# Fitting a minibinder to the C-terminal domain of TonB

The binder covers a patch of the TonB C-terminal domain where one face of a helix meets neighboring strands and loops. This surface mixes nonpolar side chains with charged ones. All structures and outcomes described here are computed from models of the interface, and none is measured.

Target sequence: MARRRIQLVWLVAALLLVCSARARAEEEKVNTIREAIAKIGSCWKPPPLARANPIDITVIVSFNRAGEILGRPRITYESEQATDNDRVEYRVAVMEALQRCSPMPFTDSMAGAVAGRPFAIQFHNRKPPPPQPTEKRAWLTPKIL

Starting binder, 63 residues: ESMEEKIKKYLKKGSARELGRLYEKAKKKSKKEKEEFERLLKKYAKELGFDYEKYEWLLAFFQ

Backbone model:
Amino acid sequence: MARRRIQLVWLVAALLLVCSARARAEEEKVNTIREAIAKIGSCWKPPPLARANPIDITVIVSFNRAGEILGRPRITYESEQATDNDRVEYRVAVMEALQRCSPMPFTDSMAGAVAGRPFAIQFHNRKPPPPQPTEKRAWLTPKIL
Amino acid sequence: ESMEEKIKKYLKKGSARELGRLYEKAKKKSKKEKEEFERLLKKYAKELGFDYEKYEWLLAFFQ
């Protein structure tokens, strides 16, 4: 009884490890622009309202085929009303979000489609609006998280 | 506590928030303070084995 229970525990633990690895691999794959935006959104943790006023910050970012950030992200817009504290809190939060998501787990097809292309991503602390642009126009329009 | 001591402390903590605040404060004081922050950050990031890419990100993102 005790020896069979120990063997069963090891078998269950091995199964759980395999299931976790498989589930993680499936969850990590990104094959569309919409999935890429959703993945980045899952990494986004806006500063709480007690720490910073809500502002908008838009960043241009590019990825290589491995899903690593290519070059350095560049801020193209911050809300004009942002205080110094708001700017720091949001810039740090964006940097942390991009680091949490890097490398992006692109499929081979997606990696080929996105490599070197700039993405304009707007980070904010509001309820997200419904998606508006088509995937073709998504390259030219900021992605609102 | 001096800016230099704060930079070393925050690098050891891995606190991008504190480093970002300190950089913005230095930038608002003067160009000389900004450049001193950048010099010290580069110096201590190298000495402490801080990730070179993360160091470049910090300077570029908060410039």

The binder makes contact through its helices 2 and 4. On helix 2, R17 and R21 form salt bridges with target E89, and K28 pairs with target D84. On helix 4, W57, F61 and F62 lie against a largely nonpolar patch that includes target I69, P73, I75, V88, V92 and M95, while E56 pairs with target R72. Each trial modifies the running best, initially this design, and is compared with it.

## The nonpolar patch and its rim

Trial 1, E24→N/F61→Y, gives a predicted loss. Binder E24 originally only grazes target V88 and R91, whereas F61 nestles among target V59, P73, I75, R91, V94 and M95. The variant has no reliable placement on the target. Tyrosine's hydroxyl may lack a partner in this pocket, but the two replacements cannot be separated.

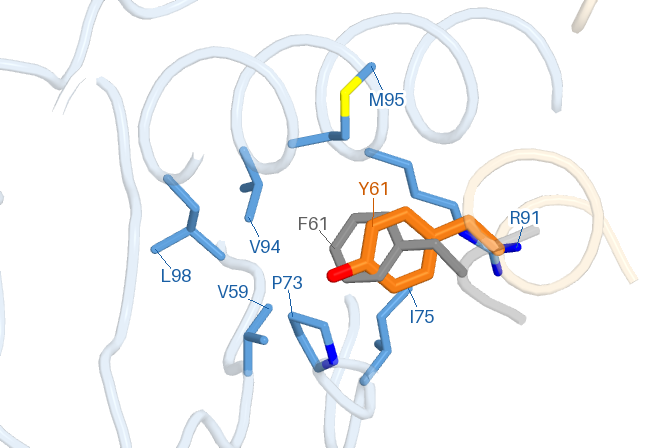
F61→Y near target V59, P73, I75, R91, V94 and M95, with the old side chain gray, the new one orange and target residues blue. These views use one predicted model apiece and draw its polar contacts as dashes; the discussion ignores those that don't recur across predictions.

In trial 2, R17→W, the modelled interface deteriorates. The binder's arginine rests on target E89 and V92 and pairs with the glutamate, although it also approaches the like-charged target R51. With tryptophan, the binding mode becomes uncertain, perhaps because the rigid double ring fits poorly here.

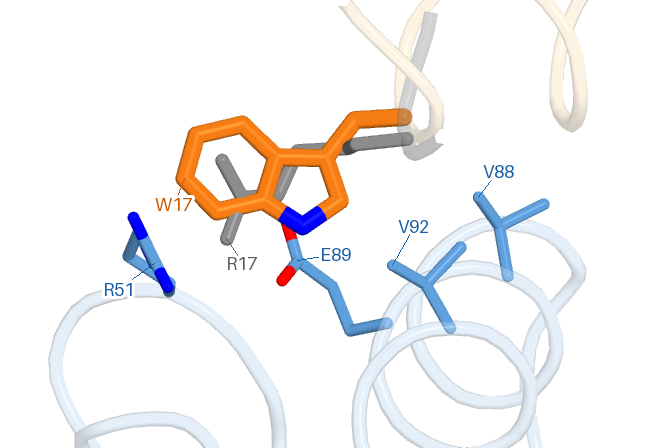
R17→W beside target R51, V88, E89 and V92.

Trial 3, R17→L/F61→K, comes out behind in the prediction, again without a dependable pose. Leucine cannot keep the salt bridge to target E89, and lysine brings a positive charge to a greasy pocket bordered by target R91. Burying that charge would be costly, though either replacement could contribute.

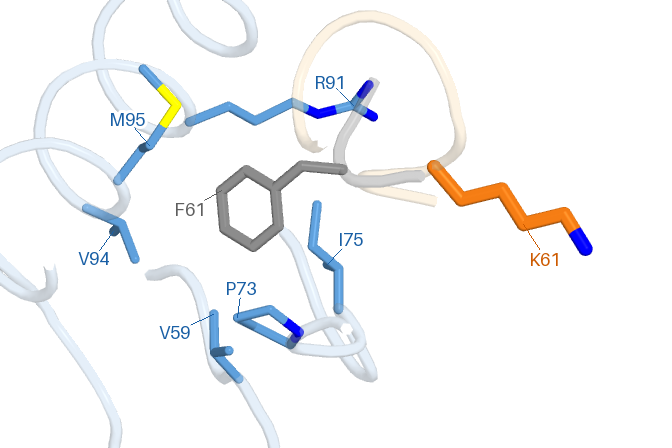
F61→K among target V59, P73, I75, R91, V94 and M95.

Trial 4, A16→F/F62→L, gives a predicted gain. Binder A16 scarcely reaches target V92 and M95, but the larger F16 lies against target M95 and E96. Binder L62 keeps the contact with target R91 and gives up V88 and V92. Elsewhere, binder R21 leaves target V88, and W57 leaves target L98. The added surface at position 16 may outweigh these losses, but neither replacement is tested alone. Both enter the running best.

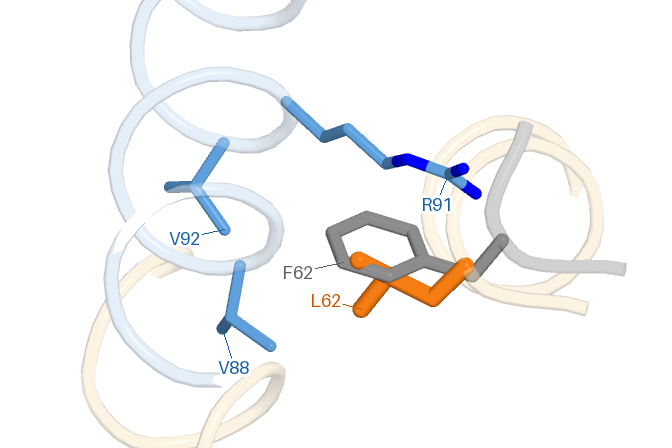
F62→L next to target V88, R91 and V92.

With A60→N/F61→H in trial 5, predicted binding is greatly reduced. Binder A60 normally rests against target R72, with F61 in the adjacent pocket, and the variant finds no convincing placement. Histidine is aromatic but much more polar than phenylalanine, which may matter here, although the asparagine could share responsibility.

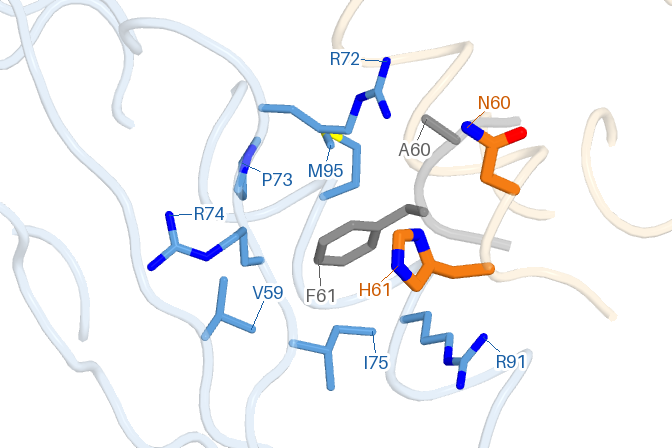
A60→N/F61→H near target R72, P73, I75, R91 and M95.

Trial 6, A60→R, leaves predicted binding essentially unchanged. The new arginine touches target R72 as alanine does, despite their like charges. Long side chains at a rim can often turn their charged tips toward water, which may explain the tolerance. The running best keeps A60.

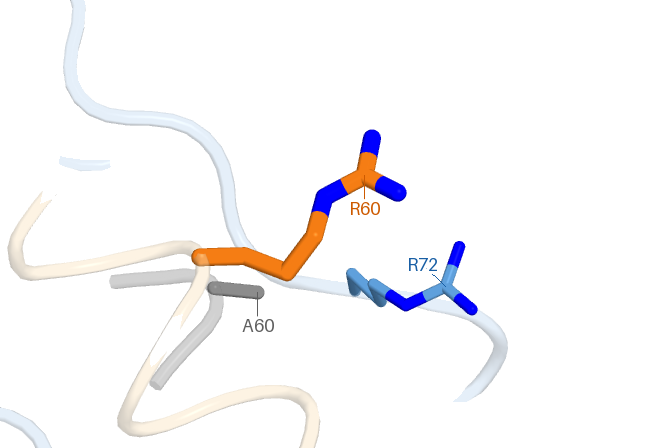
A60→R beside target R72.

Trial 7, R21→K/E24→L, is predicted to be harmful. Binder K21 preserves the salt bridge to target E89 but lacks arginine's hydrogen bond to target N85. Binder L24 touches target V88, as the glutamate already does. The missing hydrogen bond is one possible cause, but the pairing leaves this unsettled.

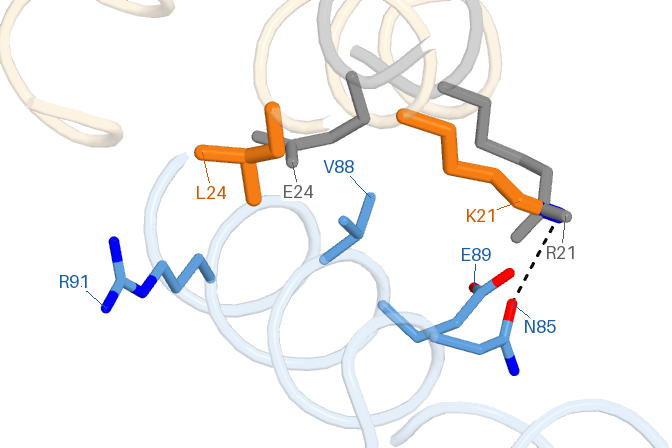
R21→K/E24→L facing target N85, V88, E89 and R91.

## Helix 4 beside target M95 and Q99

In trial 8, W57→Q, the modelled interface improves. Tryptophan's contacts with target I69, M95 and Q99 give way to a hydrogen bond with Q99, a natural partner for another amide. The effects spread to helix 2, where binder F16 leaves target M95. Binder R17 moves away from target R51, meets target V92 and A93, and hydrogen-bonds to the backbone of target K45. The benefit may therefore come from both the new bond and a reseating of the binder. Q57 joins the running best.

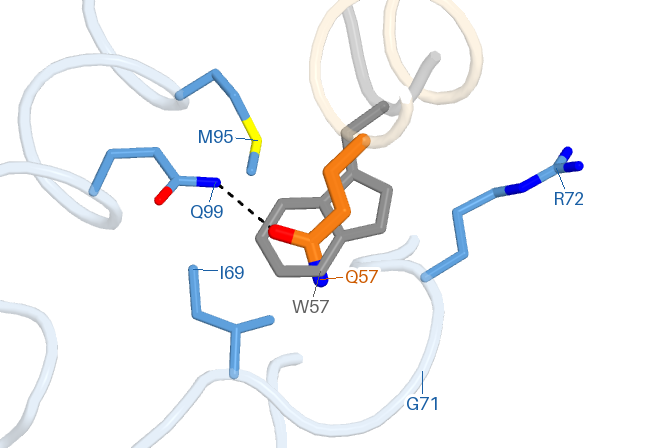
W57→Q near target I69, R72, M95 and Q99.

Trial 9, L58→E, produces a large predicted loss. Binder L58 lies against target M95, and with glutamate the model cannot place the binder reliably. A carboxylate pressed against methionine would shed water without gaining a countercharge, a likely reason for the result.

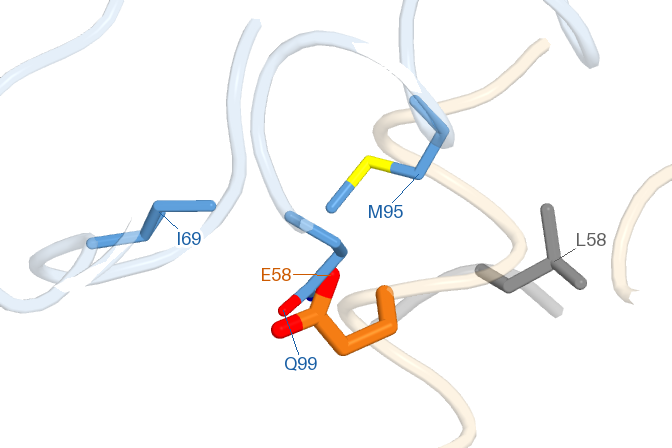
L58→E near target I69, M95 and Q99, with the variant laid onto the earlier design's pose.

## Helix 2 beside target E89

Trial 10, R17→L, produces a large predicted gain. At this stage the binder's arginine touches target V92, A93 and E96, forms a salt bridge with E96, and bonds to the K45 backbone, but it also lies near target R100. Leucine simply settles against target E89 and V92, while binder R21 stops touching target R51. A compact nonpolar fit without the nearby repulsion seems to be worth more than arginine's polar bonds. This points toward F61→K as the difficulty in trial 3, although the binder has changed since then. L17 is carried forward.

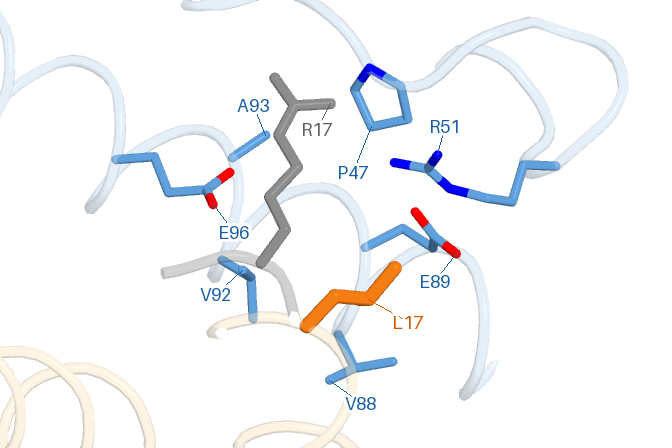
R17→L amid target R51, V88, E89, V92, A93 and E96.

Trial 11, R21→H, comes out level in the prediction. Binder R21 pairs with target E89 but sits near the positive target R51. Histidine instead hydrogen-bonds to E89 and leans on both it and target V88. The two arrangements appear interchangeable, and R21 stays.

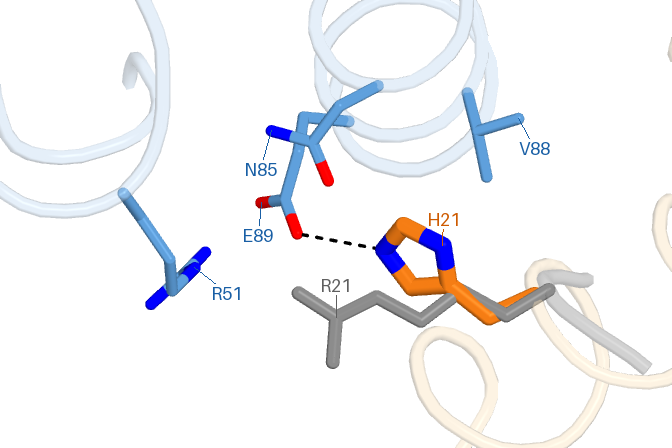
R21→H beside target R51, N85, V88 and E89.

## The pocket and the R72 edge

Trial 12, L17→I/F61→V, is predicted to be harmless. Binder I17 adds target V88 to leucine's contacts. Binder V61 no longer reaches target V59 or V94, but it retains P73, I75, R91 and M95 and makes a backbone hydrogen bond with R91. Binder Q57 also gains target I69. Both replacements preserve nonpolar character, though a gain from one could mask a loss from the other. Neither is kept.

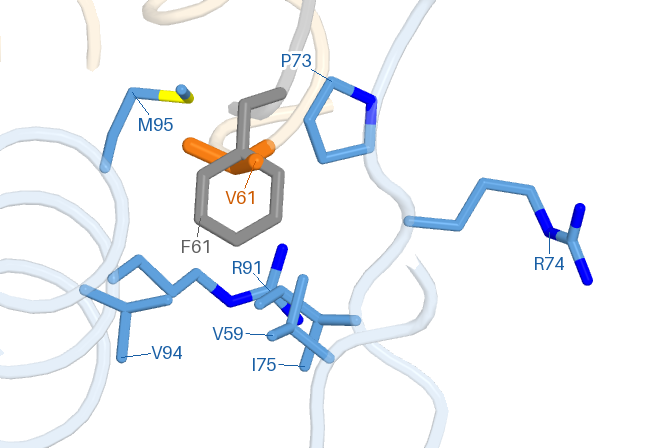
F61→V among target V59, P73, I75, R91, V94 and M95.

After F61→M in trial 13, predicted binding is about the same. Methionine touches target P73, I75 and R91 but misses V59, V94 and M95. An aromatic ring thus appears optional, and together with the earlier variants, this suggests that the pocket is more sensitive to polarity than to exact shape. F61 stays.

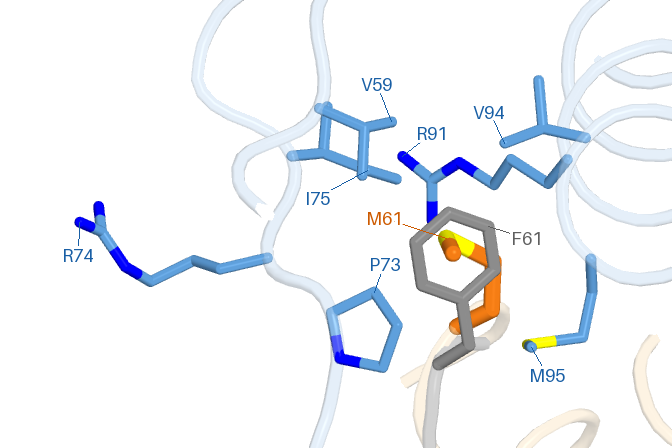
F61→M among target V59, P73, I75, R91, V94 and M95.

In trial 14, R21→N/A60→Y, the modelled interface deteriorates sharply. Binder N21 loses the salt bridge to target E89 and finds no lasting partner. The pose shifts, with binder Y60 meeting target Q99 instead of R72, and binder E56 losing its salt bridge to R72. Asparagine's short reach, tyrosine's bulk or both may be responsible.

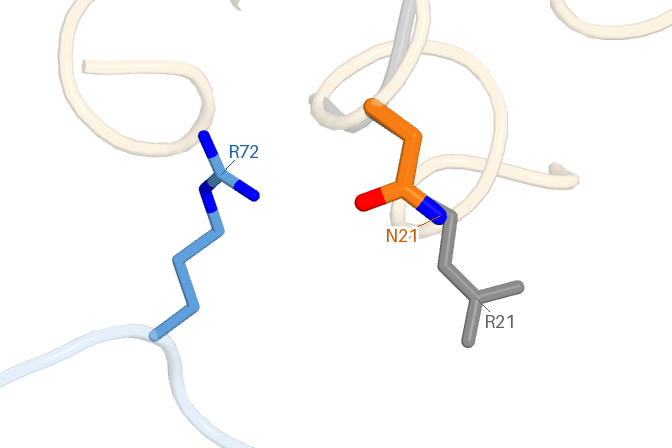
R21→N with target R72 drawn and the old binder laid onto the new pose.

Trial 15, A60→I, brings no clear predicted gain or loss. Isoleucine keeps the contact with target R72, while binder E56 loses its salt bridge to that residue. The bridge therefore seems dispensable, at least in this variant. Alanine remains in the running best.

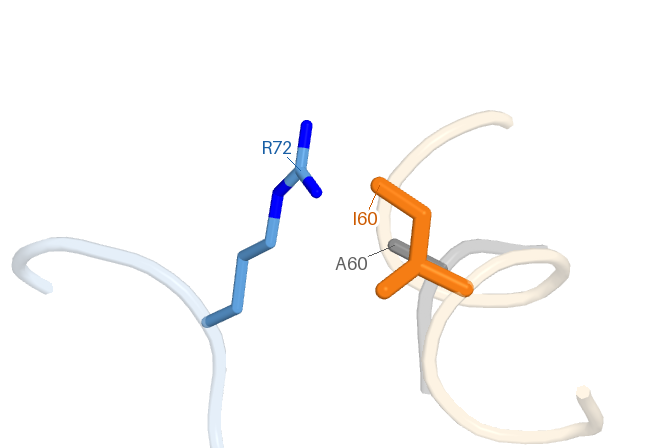
A60→I against target R72.

## Along the target helix

Trial 16, L17→N, falls far behind in the prediction. Asparagine still touches target V92 but loses E89. Across the interface, binder E56 parts from target R72, and Q57 loses a contact it now has with target M95. Since asparagine is close to leucine in size, its polarity and weaker preference for helices are plausible causes.

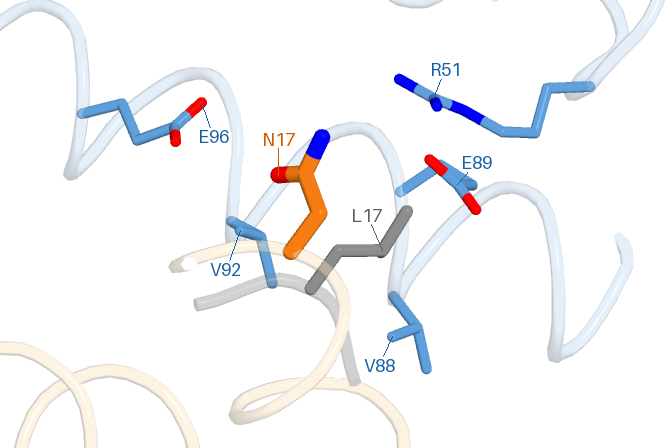
L17→N near target R51, V88, E89, V92 and E96.

Trial 17, Q57→R, is predicted to be very harmful. Arginine stretches across target I69, P73 and M95 but forfeits the hydrogen bond to target Q99, and it brings a charge onto nonpolar surface. As with tryptophan, broader contact apparently does not make up for glutamine's fit.

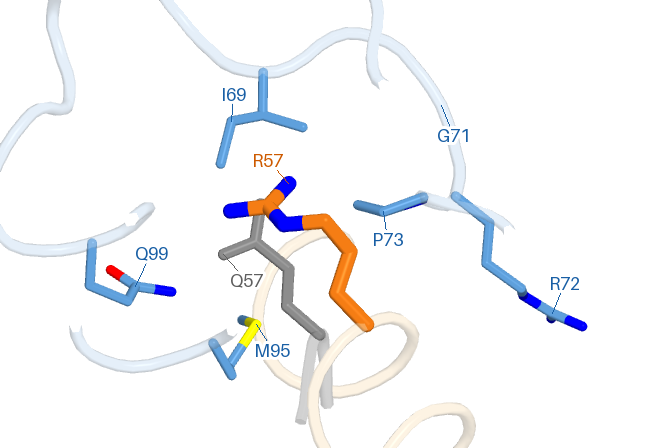
Q57→R near target I69, R72, P73, M95 and Q99.

With G20→A/A60→S in trial 18, predicted binding is effectively unchanged. Binder A20, like glycine, only brushes target V88 and V92, and binder S60 still rests on target R72. A backbone hydrogen bond appears between binder F61 and target R91, without evident benefit. Neither replacement is adopted.

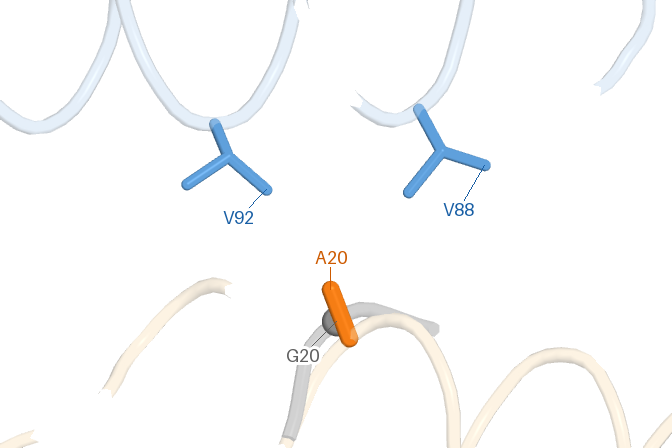
G20→A opposite target V88 and V92.

## What the target wants

The best design overall is the one from trial 10, carrying A16→F/R17→L/W57→Q/F62→L. Its interface is modelled with confidence, and its predicted binding is greatly improved over the start.

Final binder: ESMEEKIKKYLKKGSFLELGRLYEKAKKKSKKEKEEFERLLKKYAKELGFDYEKYEQLLAFLQ

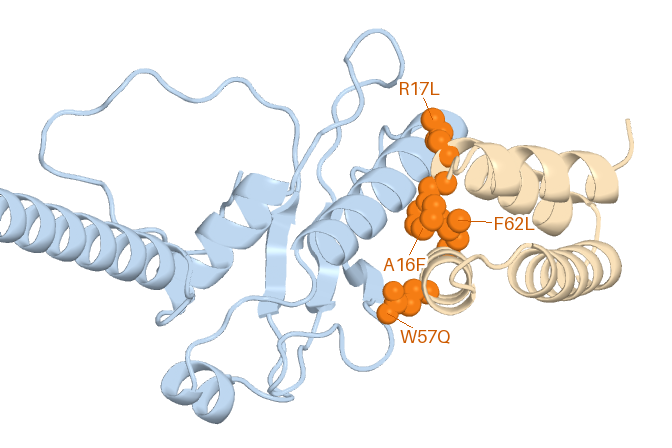
The final complex, with the target pale blue, the binder pale orange and side chains that differ from the start as orange spheres.

The predictions favor nonpolar side chains at binder positions 17, 58 and 61. Position 17 suits leucine, and probably isoleucine, against target E89 and V92, whereas arginine, tryptophan and asparagine fare worse. L58 covers target V92 and M95 and should not become glutamate. Position 61, in the pocket by target P73, I75 and R91, accepts phenylalanine, methionine and probably valine. Tyrosine, histidine and lysine look unwise there, although each is tried only alongside another replacement.

Around this core, the models favor glutamine at binder position 57, bonded to target Q99, over tryptophan or arginine. Binder F16, finally resting on target E96 and Q99, and L62, on target R91, are supported as a pair. Binder position 21 does well with arginine or histidine engaging target E89, while the paired variants with lysine or asparagine fall behind. Binder position 60, beside target R72, tolerates alanine, arginine, isoleucine and probably serine, with tyrosine and asparagine remaining doubtful. Overall, the predictions favor keeping charge out of the nonpolar center and placing polar groups at its edge, within reach of a suitable partner.